Nanobody variants against a phospholipid N-methyltransferase

The surface this nanobody covers on phosphatidylethanolamine/phosphatidyl-N-methylethanolamine N-methyltransferase takes in a short strand, parts of nearby helices, and several loops rich in aromatic residues and proline. All structures and binding outcomes here are computed predictions, and none is measured.

Target sequence: MGGLRLKERLGKKFDEEIRFFKGMMQGPRIVGSIVPTSSITARRMASIVNPNSGLPVLELGPGTGAITKAILQRGVKPENLVAIEYSTDFYEHLVRMYPGVNVINGDAFNLDKTLAHMEGQKFDSAVSAVPLLNFPMQARTAMLESILDRLPHGRPFLQISYGAVSPIIARPDRYHIQHFDFIVRNIPPAQLWIYRRS

Starting nanobody: QVQLVETGGGLVQPGGSLRLSCTASGYNFSFDPMNWVRQAPGKGLEWLSGINSGGSIAYYVDSVKGRFTISRDNAKNTLYLQMNSLQPDDTAVYFCARLGFDVKFWGNILYWGQGTQVTVSS

The two are predicted to dock like this:
Amino acid sequence: MGGLRLKERLGKKFDEEIRFFKGMMQGPRIVGSIVPTSSITARRMASIVNPNSGLPVLELGPGTGAITKAILQRGVKPENLVAIEYSTDFYEHLVRMYPGVNVINGDAFNLDKTLAHMEGQKFDSAVSAVPLLNFPMQARTAMLESILDRLPHGRPFLQISYGAVSPIIARPDRYHIQHFDFIVRNIPPAQLWIYRRS
Amino acid sequence: QVQLVETGGGLVQPGGSLRLSCTASGYNFSFDPMNWVRQAPGKGLEWLSGINSGGSIAYYVDSVKGRFTISRDNAKNTLYLQMNSLQPDDTAVYFCARLGFDVKFWGNILYWGQGTQVTVSS
């Protein structure tokens, strides 16, 4: 029952994600795994989406697609989901697994370029698994502003984070920050933050 | 090559204490948050505690608050878990885990040690 079985036990619960990641990291030298997104976490994140709004949903950094699946299960039709993924390997995986979803291989920190073909498009809401804590605060705030400009007023941007506090600095004259949930069953535990234009 | 090696496990009586260490190599230890996770026999993984890269902010699951203390020494590339008031249901394999970032994927990756066994038994 030693530590070598950790990968196997994670594999039982998140087999597809772990097997896919091992292939990308080239075999037996892989000592890491992607941060797994539990189905409970994914459903909680998808809960802010309104599938009947008449507007598409924006998903940022879907990775293996656990949240993508939850958004579709909430009743969003694939043609009404736009997913931006920076990693070519994850992009190709998502295209295969979610036919009909608008998957874009692009940069979530440059939406003017990444969404240039959708100029003027408003979205129902945005859901993000981009690892914001690994980027400078100026990039985080710029991304938030760019996303909120593409949402109708008062519609939510939801971000998952593994830190204790909001990954984005408070600017109360520009947007409101809501601590939406703490998911202790995720490993590591996840904090869910909602941002809305003031 | 990234390596995380846990030490300090063993057999202890209920109410006893142990100090676990996790020695990191192959990356800049001071850049990434660190975590302790355990797996009891026949159970799933349980996250116990995390600490930010600088060591200034620590978090705990409720069941270990007040009994366990996470700390790190960035000069020694070592993560610690001080475990006090141990009970039989603390029996598990204990893992350290690095929450890293991969620029190729723009995503967080958990790197795991091999684990150290802690057994609490009279």

Residues are numbered sequentially along each chain, not by an antibody scheme. Each trial mutates the baseline, meaning the best design so far.

Trial 1 is Y59M, in CDR2, where the binder's Tyr59 rests against target Ala164. With Y59M installed, the nanobody is predicted to be a superior binder. Met59 still meets Ala164, while binder Tyr111 loses its contact with target Gly32. A flexible side chain may fit here more easily than a ring, but the contacts do not explain the gain. Y59M enters the baseline.

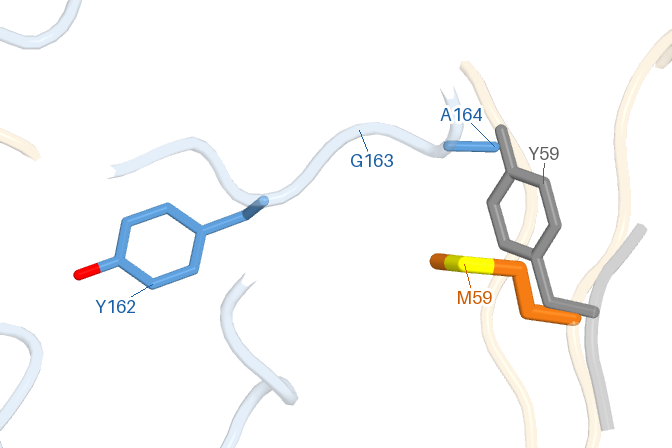
Y59M beside target Tyr162, Gly163 and Ala164, with the old side chain gray, the new one orange and target residues blue. Here and below, any dashes link polar atoms that lie close in one sampled model; some don't hold up in repeat predictions, and the text doesn't count them.

Trial 2, Y111A, removes a CDR3 ring that lies against target Ile30. Computed for Y111A: much weaker binding to the target. The variant has no reliable pose from which to read contacts. The tyrosine may brace CDR3 as well as touch the target, and a methyl group is probably too small for either job. Tyr111 stays.

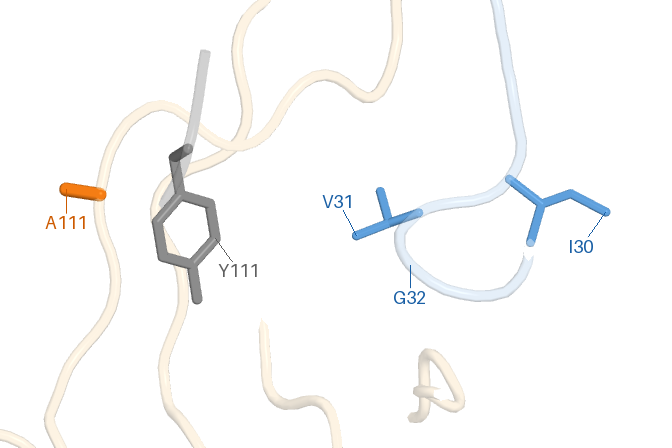
Y111A with target Ile30, Val31 and Gly32.

Trial 3 is I109P, at a CDR3 isoleucine that contacts Ser33 and Ile34 of the target strand. The I109P variant should bind far less tightly than the baseline. Its placement on the target is uncertain. In the baseline, the flanking binder residues Asn108 and Leu110 form backbone hydrogen bonds with target Val35 and Ser33, and proline's constrained backbone plausibly upsets that pairing. Ile109 is kept.

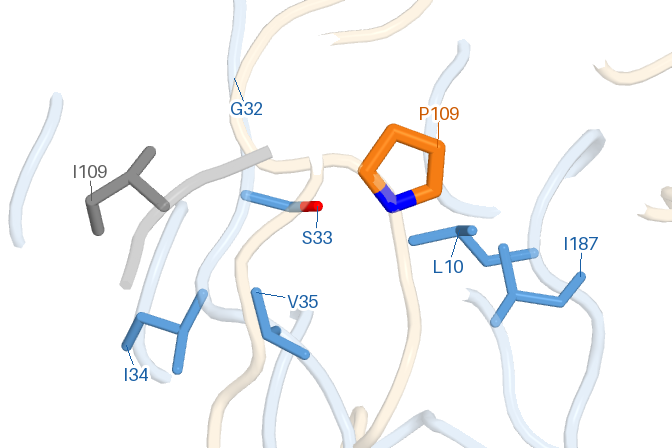
I109P, overlaid on the earlier design's pose, with target Gly32, Ser33, Ile34 and Val35.

Trial 4, G107S, adds a side chain to a CDR3 glycine that only grazes target Pro131. With G107S, predicted binding improves. Ser107 brushes target Ile34, Phe90 and Pro131. Binder Tyr111 regains target Gly32, while binder Trp112 loses a backbone hydrogen bond to target Val31. Serine may fill a little space or stiffen the loop, though such light contacts leave the cause open. The baseline becomes Y59M/G107S.

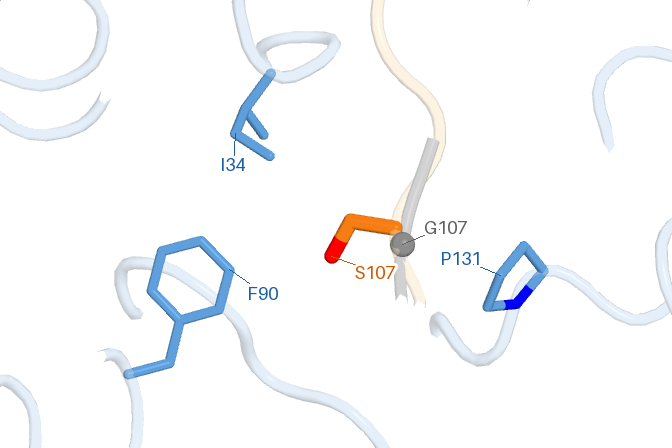
G107S among target Ile34, Phe90 and Pro131.

Trial 5 is L99D, at the start of CDR3, where Leu99 sits against target Tyr162 and Pro188. In predicted binding, L99D against the baseline gives a large advantage to the baseline. No dependable pose emerges. The likely cost is that of taking a carboxylate out of water and placing it against largely nonpolar rings. Leu99 remains.

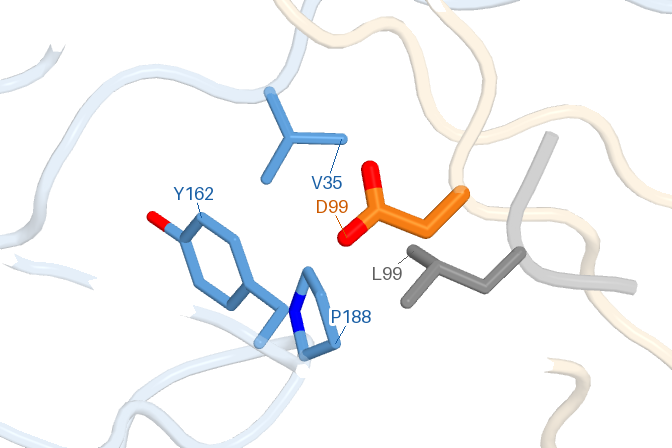
L99D near target Val35, Tyr162 and Pro188.

Trial 6 is W106Y. Trp106 in CDR3 nestles against an aromatic cluster on the target, made of Tyr86, Phe109 and Phe135. With W106Y installed, the nanobody is expected to be a roughly equivalent binder. Tyr106 reaches the same residues, which suggests that the smaller ring covers the cluster adequately. Binder Trp112 recovers its backbone bond to target Val31, and binder Tyr111 leaves target Gly32. The baseline is unchanged.

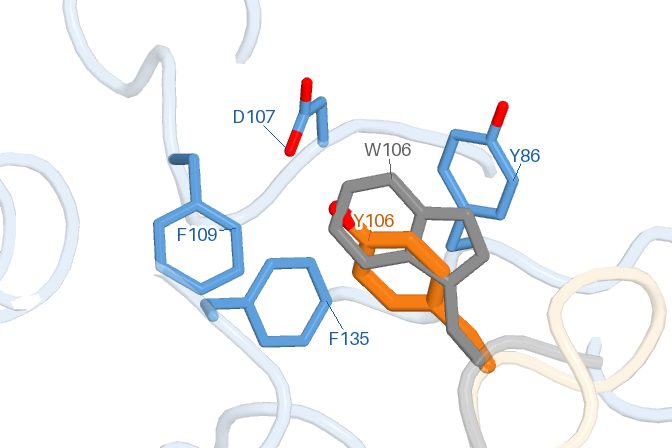
W106Y with target Tyr86, Asp107, Phe109 and Phe135.

Trial 7, W106R, puts a positive charge in place of the same tryptophan on the aromatic cluster. Computed for W106R: tighter binding to the target. Arg106 keeps the contacts with target Tyr86, Phe109 and Phe135 and adds a salt bridge to target Asp107. The shifts at binder Trp112 and Tyr111 match those seen with tyrosine, which brings no gain, so the salt bridge is the likelier cause. Arginine can lie along aromatic rings while its tip pairs with an acid. The baseline is now Y59M/W106R/G107S.

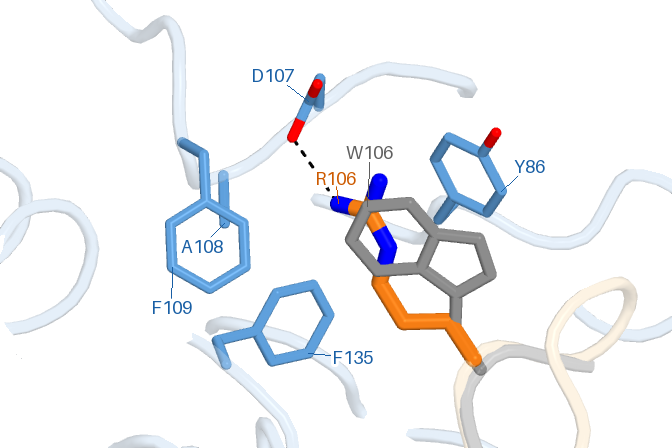
W106R with target Tyr86, Asp107, Ala108, Phe109 and Phe135.

Trial 8 is R106V, which shortens the binder side chain spanning the target's aromatic cluster and Asp107. The R106V variant should bind less tightly than the baseline. Val106 touches target Tyr86, Pro131 and Phe135 but loses Phe109 and the salt bridge, and binder Trp112 loses its backbone bond to target Val31. Valine seems to lack the reach and charge that suit this site. Arg106 stays.

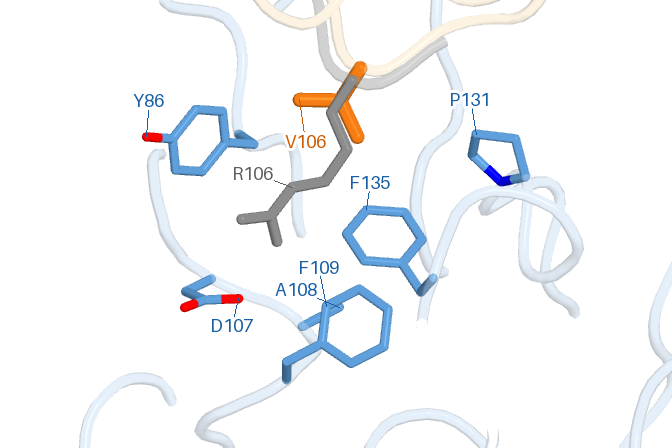
R106V beside target Tyr86, Asp107, Phe109, Pro131 and Phe135.

Trial 9 is L110E. Leu110 in CDR3 pairs its backbone with target Ser33 and leans its side chain on target Ile187 and Pro188. With L110E, modelled binding weakens sharply. The variant cannot be placed with confidence. A negative charge is probably poorly tolerated on this hydrophobic patch, and the mutation is dropped.

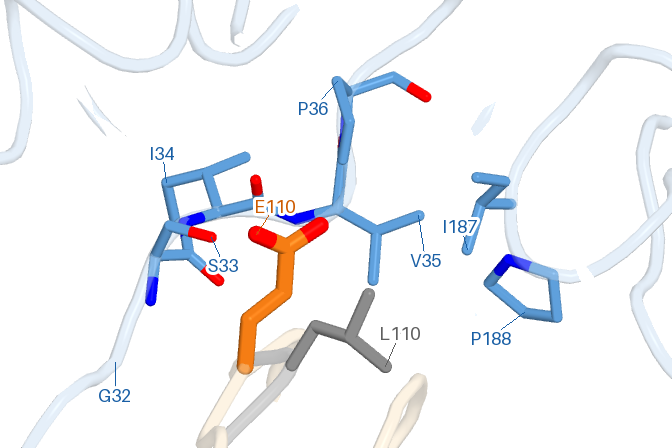
L110E, overlaid on the earlier design's pose, with target Ser33, Val35, Ile187 and Pro188.

Trial 10, N35W, enlarges a CDR1 asparagine that lies just within reach of target Pro188. Between N35W and the baseline, predicted binding strongly favors the baseline. Trp35 does press on Pro188, but binder Leu99 loses that proline, and binder Val37 and Trp112 both lose target Ile187. The bulky ring appears to gain its contact by holding the target loop away from neighboring binder residues. Asn35 is kept.

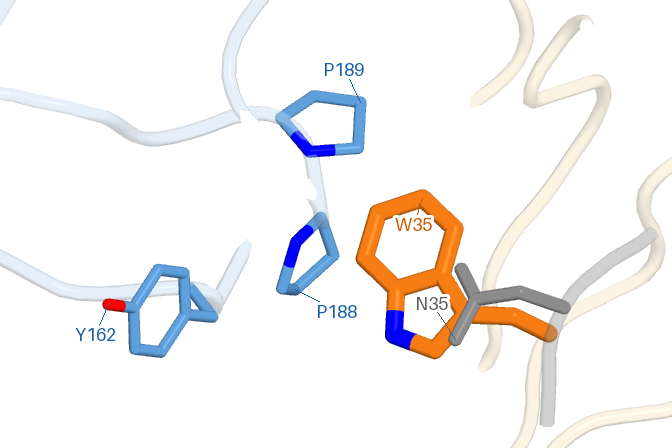
N35W near target Tyr162, Pro188 and Pro189.

Trial 11 is R106L, again replacing the arginine that contacts the target's aromatic cluster and Asp107. With R106L installed, the nanobody is predicted to be a far inferior binder. Leu106 retains target Tyr86 and Phe135 without Phe109 or the salt bridge. Binder Tyr111 picks up target Gly32, but binder Phe95, Asn108 and Trp112 lose their packing with target Leu6, Val35 and Leu10, respectively. This wider loosening may be why leucine fares worse than valine, although its origin is unclear. The baseline keeps arginine.

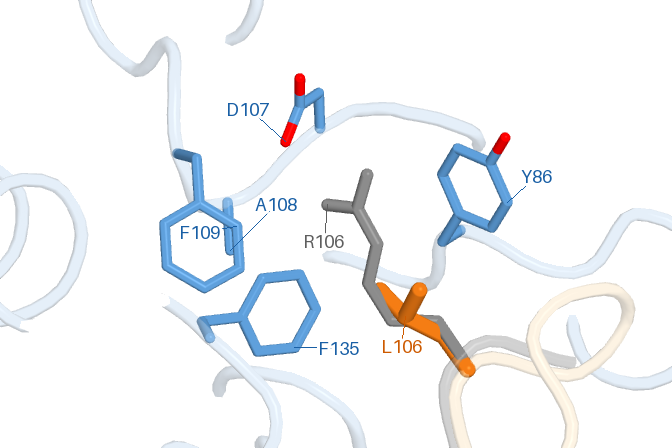
R106L with target Tyr86, Asp107, Phe109 and Phe135.

Trial 12, L110I, moves the branch point of the binder side chain that rests on target Ile187 and Pro188. Computed for L110I: essentially unaltered binding to the target. Ile110 keeps the backbone bond to target Ser33 and packs against target Val35 instead. Binder Tyr111 gains target Gly32, while binder Asn108 loses its packing with Val35 and binder Trp112 its bond to target Val31. Hydrophobic character seems to matter more here than the exact partners. With no gain, Leu110 stays.

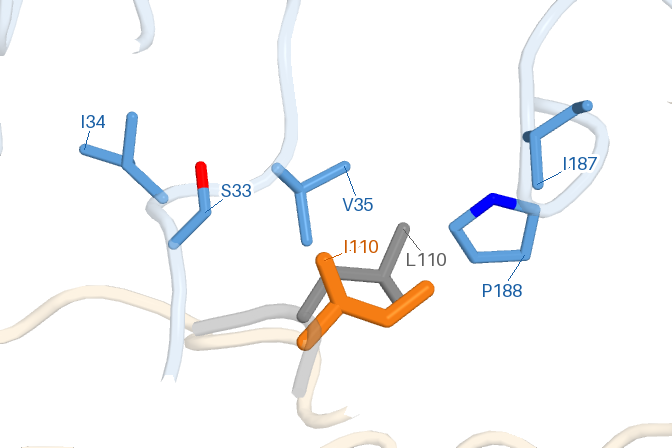
L110I among target Ser33, Ile34, Val35, Ile187 and Pro188.

Trial 13 is R106F, which sets a plain aromatic ring where the binder's arginine meets the target cluster and Asp107. The R106F variant is expected to bind less tightly than the baseline. Phe106 contacts target Tyr86, Phe109 and Phe135, and binder Phe105 gains target Ile34, but the salt bridge is gone. Because the packing partners survive, this supports the inference that arginine's edge comes from its charge. The mutation is not carried forward.

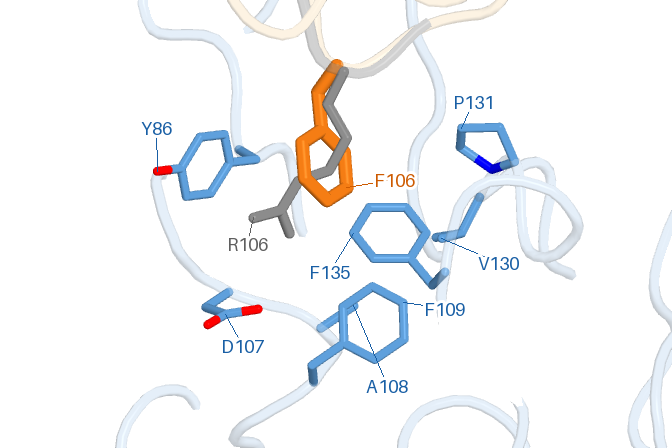
R106F beside target Tyr86, Asp107, Phe109, Pro131 and Phe135.

Trial 14 is F101T. Phe101 in CDR3 covers target Pro131, Asn134 and Phe135. With F101T, predicted binding weakens. Thr101 touches only Asn134 and forms a hydrogen bond to it, while binder Asn108 loses its own bond to that residue. Binder Arg106 gains target Pro131, and Asn108 gains target Tyr162. One hydrogen bond is in effect traded for another, and the new packing apparently does not make up for the missing ring. Phe101 remains.

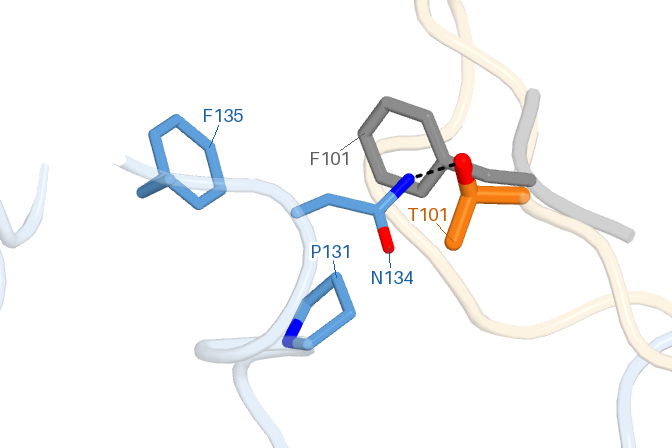
F101T with target Pro131, Asn134 and Phe135.

Trial 15 is N108L. Asn108 in CDR3 lies against target Val35, pairs with its backbone, and hydrogen bonds to target Asn134. For N108L against the baseline, the advantage in computed binding goes to the baseline. Leu108 preserves the Val35 interactions and adds target Pro131 and Tyr162, but the bond to Asn134 disappears and binder Leu99 loses Tyr162. Added nonpolar contact seems a poor exchange for a well-placed amide and a neighbor's packing. Asn108 is retained.

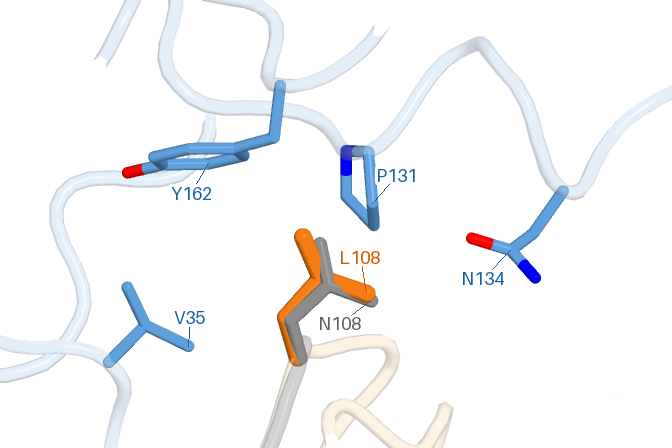
N108L among target Val35, Pro131, Asn134 and Tyr162.

Trial 16, L110D, substitutes a short acid for the binder leucine on target Ile187 and Pro188. With L110D installed, the nanobody is predicted to be a much poorer binder. As with glutamate, there is no trustworthy pose. That both acids fare badly suggests a mismatch of polarity more than of length. The baseline stands.

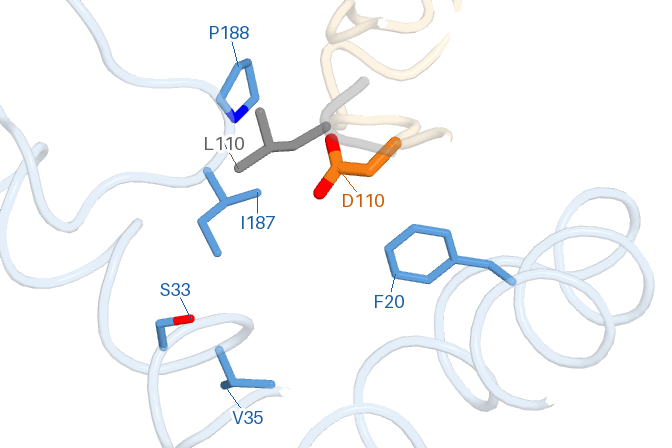
L110D near target Phe20, Ser33, Val35, Ile187 and Pro188.

Trial 17 is L110Q, a neutral amide in place of the same leucine beside target Ser33, Ile187 and Pro188. Computed for L110Q: far weaker binding to the target. Gln110 holds the backbone bond to Ser33 but loses the side-chain packing. Binder Leu45 and Phe95 part from target Leu10 and Leu6, respectively, and binder Asn108 loses its backbone bond to target Val35. Even without a charge, a polar side chain here seems to unsettle the wider interface. Leu110 is kept.

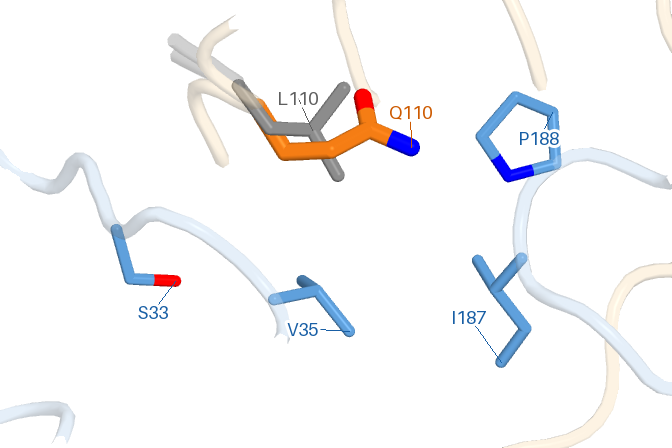
L110Q with target Ser33, Val35, Ile187 and Pro188.

The best design of the series is Y59M/W106R/G107S. Its predicted binding is far better than that of the starting nanobody, and its interface is modelled with confidence.

Final sequence: QVQLVETGGGLVQPGGSLRLSCTASGYNFSFDPMNWVRQAPGKGLEWLSGINSGGSIAMYVDSVKGRFTISRDNAKNTLYLQMNSLQPDDTAVYFCARLGFDVKFRSNILYWGQGTQVTVSS

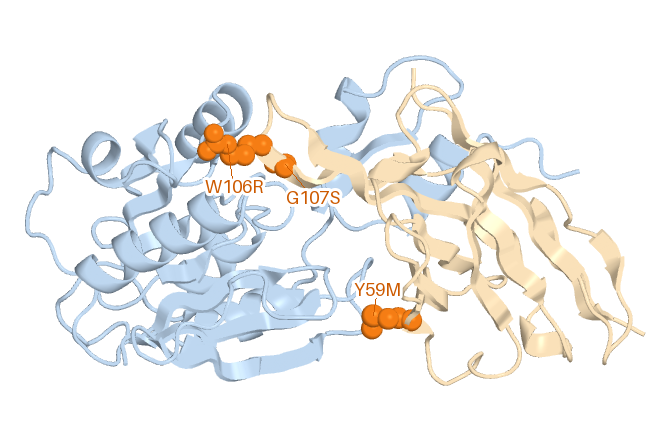
The whole final complex, with the target pale blue, the binder pale orange and the side chains changed by Y59M/W106R/G107S as orange spheres.

The predictions favor a binder whose CDR3 pairs its backbone with the target, through binder positions 108 and 110 to target Val35 and Ser33. Along that stretch they prefer asparagine at 108, able to bond to target Asn134, isoleucine over proline at 109, leucine or isoleucine at 110, and tyrosine over alanine at 111. Binder position 106 does best with arginine, which both lies on the target's aromatic cluster and reaches its Asp107. Hydrophobic side chains suit binder Leu99, against target Tyr162 and Pro188, and binder Phe101, over target Pro131 and Phe135. Serine at binder position 107 and methionine at 59 are favored for less clear reasons. The binder's Phe105 and its framework residues Val37, Leu45, Trp47, Phe95 and Trp112 add further packing, though no trial tests them directly.

The predictions disfavor acids at binder positions 99 and 110, even a neutral amide at 110, and tryptophan's bulk at 35. They also disfavor giving up the polar partners of 106 and 108 for purely nonpolar contact. Overall they reward side chains that match the local chemistry of the target without displacing their neighbors.